Side-chain replacements in a nanobody directed at a fungal Tudor domain

A tyrosine in a loop of the target, offering both an aromatic face and a polar backbone, is the most distinctive residue of the site considered here. The target is the hypervirulence associated protein TUDOR domain-containing protein from Pleosporaceae, possibly represented by only one domain, and the binder is a nanobody. All structures and outcomes described here are computational predictions, not experimental measurements.

Target sequence: MARPKTPVNAKAQSKYAKGDRVWVFYDVEWELGTVNGPGGSSESSGRYEVARDADKPNPLVFDTSNIRKK

Starting nanobody: QVQLQESGGGLVQAGGSLRLSCAASGRTFSINAMGWFRQAPGKEREFVAAINFITNRTYDADSVKGRFAISRDNAKNTVYLQMNSLKPEDTAVYYCAASLVFFVGPKERYYDYWGQGTQVTVSS

Residues are numbered sequentially along each chain, without an antibody numbering scheme. The tyrosine is target Tyr26, flanked by Phe25 and Asp27. Nearby lie a target strand running from Leu60 to Asp63, the loop residues Ser65 and Asn66, and Arg47 on another strand.

In the starting model, the nanobody's CDR2 sets Ile54 against target Leu60 and forms a salt bridge from Arg57 to target Asp27. CDR3 supplies the rest of the interface, through Val101, Phe102, Phe103, Arg109, Tyr110 and Asp112. Each design is made from the running best and compared with it, and every replacement is in the nanobody.

1. Replacing Phe102 with Ser and Tyr110 with Trp gives a design that scores far below the starting nanobody. Phe102 lies against target Tyr26, Leu60 and Phe62 and makes a main-chain hydrogen bond with Val61, while Tyr110 rests on target Asp63 and hydrogen bonds to Ser65. The variant cannot be placed reliably on the target. Serine may leave a hydrophobic patch uncovered, and tryptophan lacks the tyrosine hydroxyl, but the two effects cannot be separated.

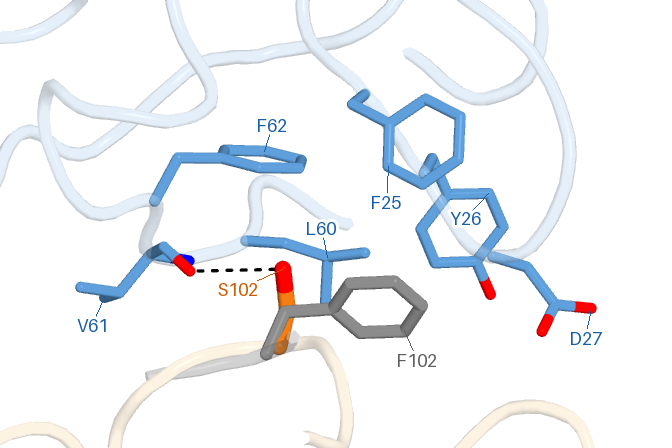
Phe102 to Ser beside target Tyr26, Leu60, Val61 and Phe62, with the old side chain in gray, the new one in orange and target residues in blue. In every panel, a dashed line is a polar contact in that particular model; the discussion ignores those that don't recur across predictions.

2. With Asp112 to Asn, computed binding goes down sharply. This CDR3 aspartate forms a salt bridge with target Arg47, and the variant has no dependable modelled position. Since asparagine is nearly the same size but neutral, the negative charge is probably what matters. The starting nanobody remains the running best.

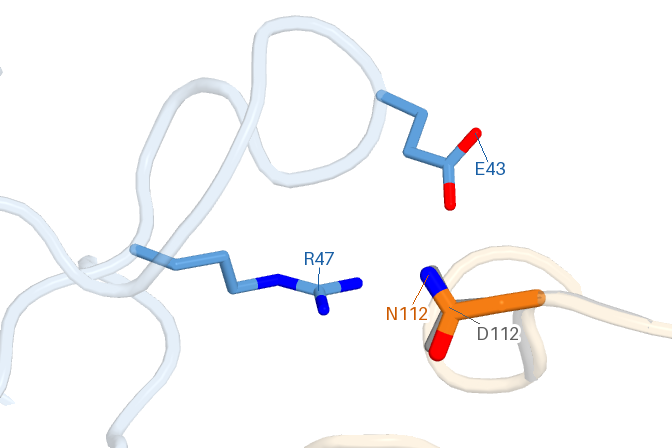
Asp112 to Asn near target Glu43 and Arg47, with the variant superimposed on the earlier design's pose.

3. Phe102 to His, together with Val104 to Thr, is predicted to stabilize the complex greatly. Histidine keeps the contacts with target Tyr26, Leu60 and Phe62 and the main-chain bond to Val61, and adds a hydrogen bond to the backbone of Tyr26. Thr104 reaches target Phe25 and Asp27, where valine had no consistent partner. Binder Arg57 settles against Asp27, while Phe103 leaves target Phe25 and Asn66. A flat ring that also hydrogen bonds plausibly suits this partly polar site, although this design alone cannot apportion the gain. Both replacements are carried forward.

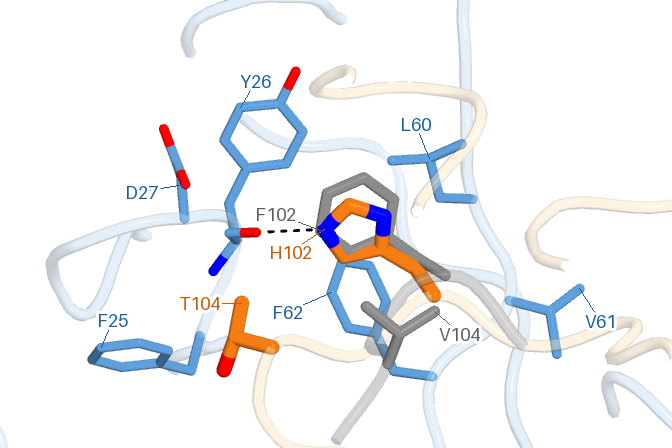
Phe102 to His and Val104 to Thr, with target Phe25, Tyr26, Asp27, Leu60, Val61 and Phe62.

4. The design carrying Ile54 to Asn and Tyr111 to Phe scores above the running best. Ile54 in CDR2 by now touches both target Tyr26 and Leu60. Asn54 stays against Leu60 and gains a hydrogen bond with Tyr26 that involves the main chain, and binder Thr104 also comes to touch Tyr26. Position 111 has no persistent target contact with either ring. The new bond is the more visible explanation, but an indirect contribution from Phe111 is possible. Both replacements are kept.

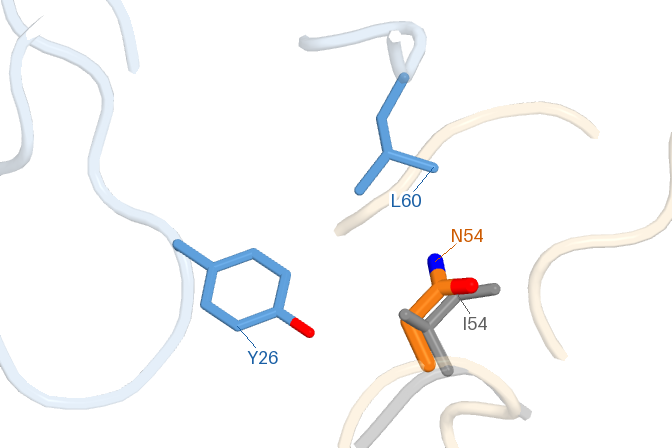
Ile54 to Asn beside target Tyr26 and Leu60.

5. Computed binding goes down when Val101 becomes Leu and His102 returns to Phe. Leucine meets the same target residues as valine: Arg47, Val61, Phe62 and Asp63. Phenylalanine adds contact with target Asp27 but gives up the hydrogen bond to the Tyr26 backbone. Binder Asn54 loses Leu60, and Thr104 shifts from Phe25 and Tyr26 to Asn66. The missing histidine bond is a reasonable cause, though the larger leucine may share responsibility. Neither replacement is retained.

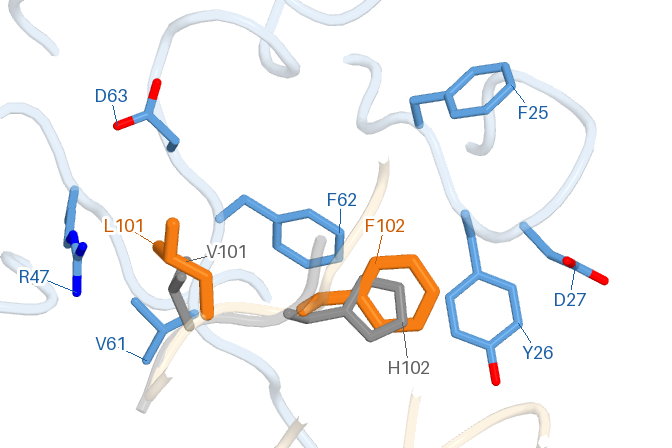
His102 to Phe and Val101 to Leu, with target Phe25, Tyr26, Asp27, Arg47 and Val61 to Asp63.

6. Thr55 to Trp with His102 to Ile is predicted to destabilize the complex severely. Tryptophan in CDR2 lies against target Tyr26 and Asp27, as threonine does. Isoleucine preserves the nonpolar contacts of position 102 and its main-chain pairing with Val61, but its side chain cannot hydrogen bond. Binder Asn54 and Val101 lose contacts as well, and new bonds from Thr104 and Tyr110 to target Asn66 evidently do not compensate. The pair is discarded, with the share of each unknown.

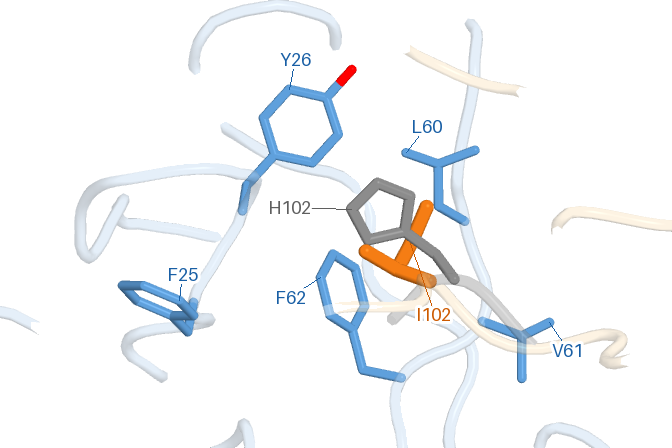
His102 to Ile among target Phe25, Tyr26, Leu60, Val61 and Phe62.

7. His102 to Tyr, made alone, scores far below the running best. Tyrosine still covers target Tyr26, Leu60 and Phe62 and pairs with Val61, but it hydrogen bonds to the backbone of Asp27 instead of Tyr26. Binder Thr104 moves from Tyr26 and Asp27 to Asn66. Being both aromatic and polar is therefore not enough. The compact histidine ring probably puts its polar atom where the longer tyrosine cannot, and histidine stays.

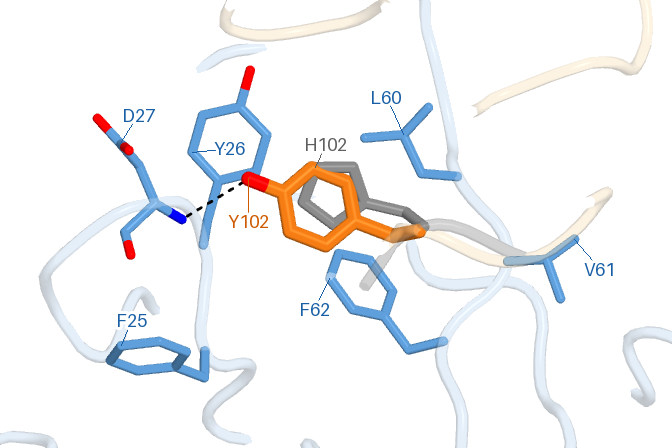
His102 to Tyr, with target Phe25, Tyr26, Asp27, Leu60, Val61 and Phe62.

8. Changing Thr55 to Ile leaves computed binding essentially unchanged. Both β-branched side chains rest against target Tyr26 and Asp27, which suggests that the threonine hydroxyl is dispensable. Binder Val101 and Thr104 shed some contacts without apparent net cost. The running best keeps Thr55.

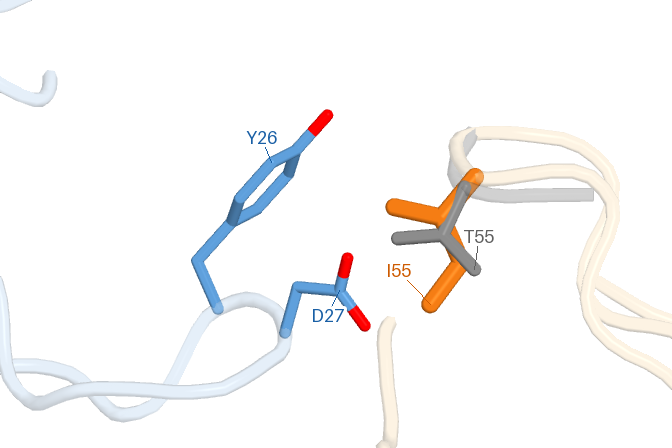
Thr55 to Ile beside target Tyr26 and Asp27.

9. Asn54 to Leu combined with His102 to Arg sends computed binding steeply down. Both original residues hydrogen bond with target Tyr26 and touch Leu60, and without them the model finds no trustworthy arrangement of the complex. Leucine has no polar side-chain group, and the long, charged arginine may fit poorly against Leu60 and Phe62. Either could be responsible, and neither is kept.

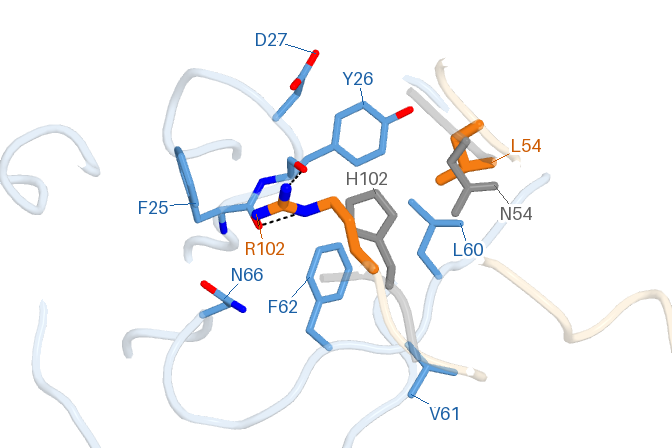
His102 to Arg and Asn54 to Leu, with target Phe25 to Asp27, Leu60 to Phe62 and Asn66.

10. Returning Thr104 to Val gives a design that scores level with the running best. Valine keeps target Phe25 and Asp27 and exchanges Tyr26 for Val8. Binder Lys107 and Tyr110 reach target Asn9, and Arg109 bonds to Ser65, with no net benefit. Thr104 is retained, but the result suggests that His102 supplies most of the gain in design 3.

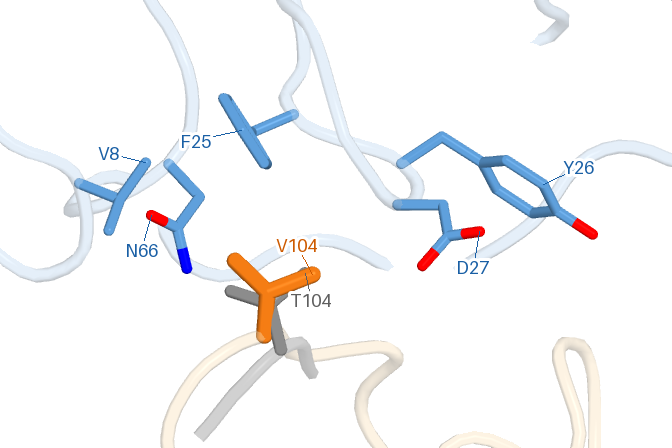
Thr104 to Val, with target Val8, Phe25, Tyr26, Asp27 and Asn66.

11. The pairing of Val101 to Phe with Thr104 to Leu is predicted to destabilize the complex strongly. Phenylalanine meets target Arg47, Val61, Phe62 and Asp63, just as valine does. Leucine keeps Phe25 and Asp27, and trades Tyr26 for Val8 and Asn66. These contacts do not explain the loss, although extra bulk on either side of His102 might strain CDR3. Both replacements are dropped.

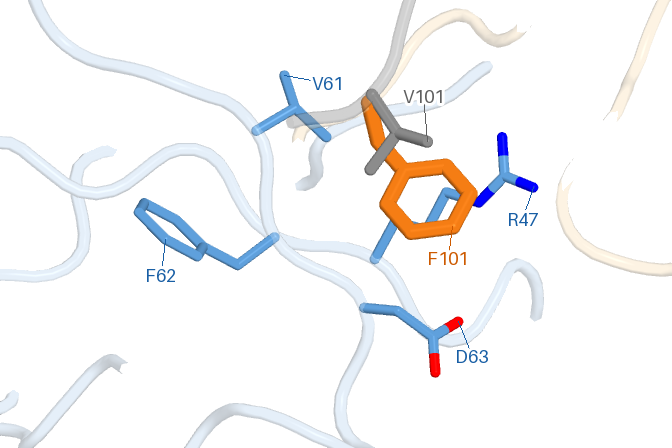
Val101 to Phe beside target Arg47, Val61, Phe62 and Asp63.

12. With Gly105 to Glu, computed binding goes up. Neither residue makes lasting contact with the target, and binder Val101 actually loses Val61, Phe62 and Asp63, keeping only Arg47. The contacts thus offer no explanation. Glutamate may restrict the flexibility of CDR3 or alter its electrostatics favorably, but both ideas are conjecture. This design becomes the running best.

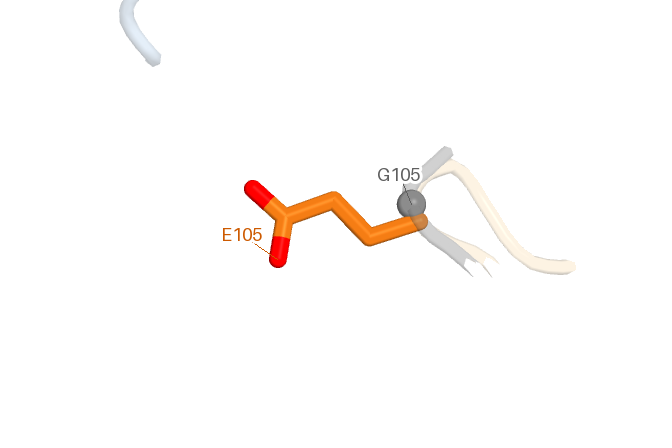
Gly105 to Glu, with no target residue close enough to be drawn.

13. A design with Thr55 to Leu and His102 to Leu scores far below the new running best. Leu55 maintains contact with target Tyr26 and Asp27. Leu102 keeps Tyr26, Phe62 and the main-chain bond to Val61, but loses Leu60 and the hydrogen bond to the Tyr26 backbone. Binder Asn54 also loses its bond with Tyr26, and Arg57 no longer lies against Asp27. Weakened polar anchoring on this target loop is a likely cause, though neither leucine is tested alone. The pair is set aside.

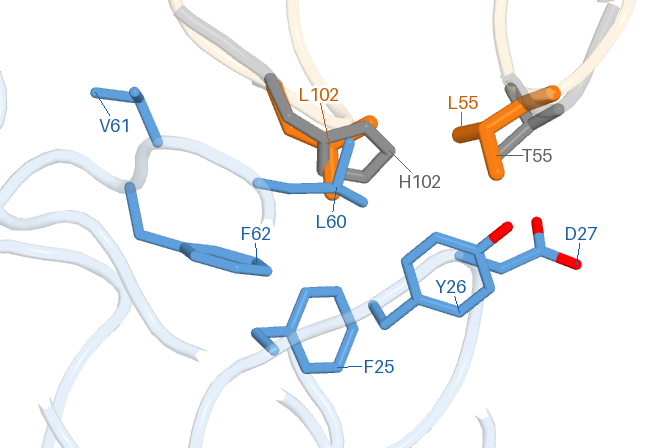
His102 to Leu and Thr55 to Leu, with target Phe25 to Asp27 and Leu60 to Phe62.

14. Arg109 to Gly is predicted neither to stabilize nor to destabilize the complex appreciably. The arginine forms a salt bridge with target Asp63 and a main-chain hydrogen bond with Arg47, whereas glycine only grazes Arg47. The bridge may repay little more than the cost of desolvating and ordering a long side chain. In contrast to design 2, a salt bridge here appears expendable, although the running best keeps Arg109.

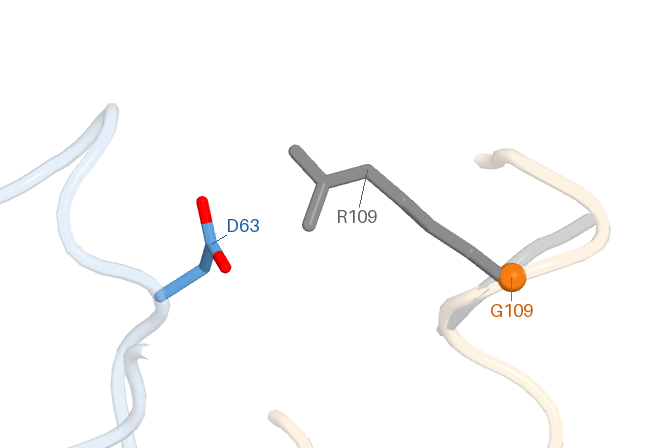
Arg109 to Gly near target Asp63.

15. When Val101 becomes Trp and Thr104 becomes Met, computed binding goes down by a wide margin. Tryptophan extends from target Arg47 to Val61, Phe62 and Asp63. Methionine keeps Phe25 and adds Tyr26 and Asp27, but forfeits the hydrogen bond that Thr104 now makes to Asn66. Binder Arg109 and Tyr110 lose their interactions with Asp63, and Arg57 eases away from Asp27. The larger residues seem to win contacts by displacing their neighbors, and neither is adopted.

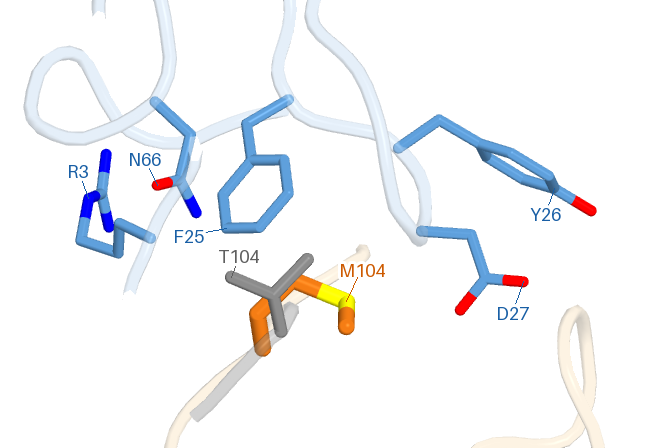
Thr104 to Met, with target Arg3, Phe25, Tyr26, Asp27 and Asn66.

16. The single replacement Thr55 to Ser scores far below the running best. Serine keeps the hydroxyl but lacks the methyl group, and it only brushes target Tyr26 and Asp27. Since isoleucine is tolerated in design 8, this position probably needs enough carbon to fill the space against the loop. Thr55 stays.

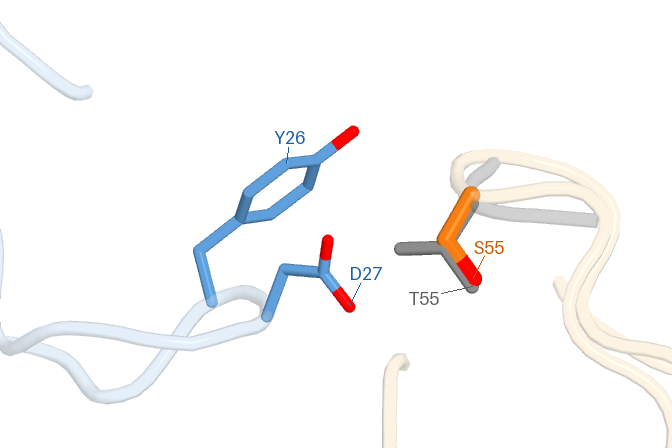
Thr55 to Ser beside target Tyr26 and Asp27.

17. Arg57 to His with Val101 to Tyr is predicted to destabilize the complex markedly. The shorter, mostly neutral histidine reduces the salt bridge and close contact with target Asp27 to a hydrogen bond. Tyrosine spreads from Arg47 across target Val61, Phe62 and Asp63, while binder Tyr110 loses Asp63, as in design 15. Lost charge pairing and crowding are both plausible causes, and both replacements are rejected.

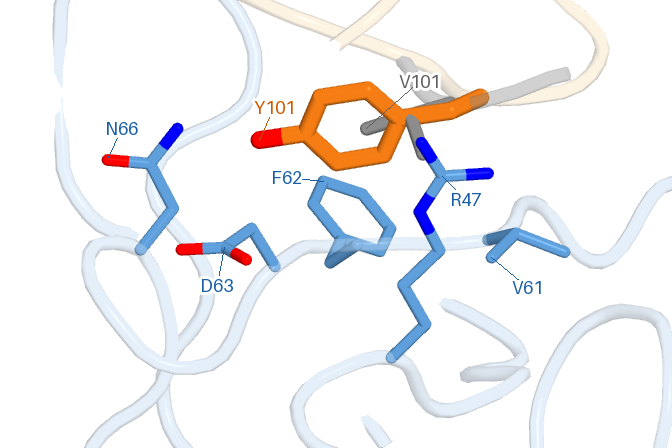
Val101 to Tyr, with target Arg47, Val61, Phe62, Asp63 and Asn66.

The best design overall is design 12, which carries Ile54 to Asn, Phe102 to His, Val104 to Thr, Gly105 to Glu and Tyr111 to Phe. It scores far above the starting nanobody, and its interface is predicted with confidence.

Final nanobody: QVQLQESGGGLVQAGGSLRLSCAASGRTFSINAMGWFRQAPGKEREFVAAINFNTNRTYDADSVKGRFAISRDNAKNTVYLQMNSLKPEDTAVYYCAASLVHFTEPKERYFDYWGQGTQVTVSS

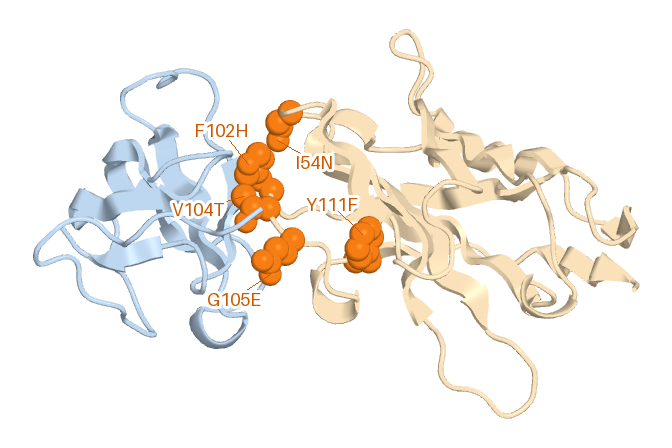
The final complex, with the target in pale blue, the binder in pale orange and the side chains that differ from the start as orange spheres.

The predictions favor a binder that both covers target Tyr26 and hydrogen bonds with it. Histidine at binder position 102 does this while touching Leu60 and Phe62 and pairing with the Val61 backbone, and every design that removes it scores lower. Position 55 needs a moderately sized side chain, such as threonine or isoleucine, against Tyr26 and Asp27, and position 112 needs a negative charge opposite Arg47. Asn54, Arg57 and Tyr110 are worth keeping, although they are varied only in pairs. Glu105 is favored for reasons that remain unclear, whereas Arg109 appears optional.

The models argue against serine at 55, tyrosine at 102 and a neutral amide at 112. They also favor small branched residues at 101 and 104, valine at the first and threonine or valine at the second. Enlargement there is never tested alone, but it always accompanies weaker computed binding, even when the larger side chain touches more of the target.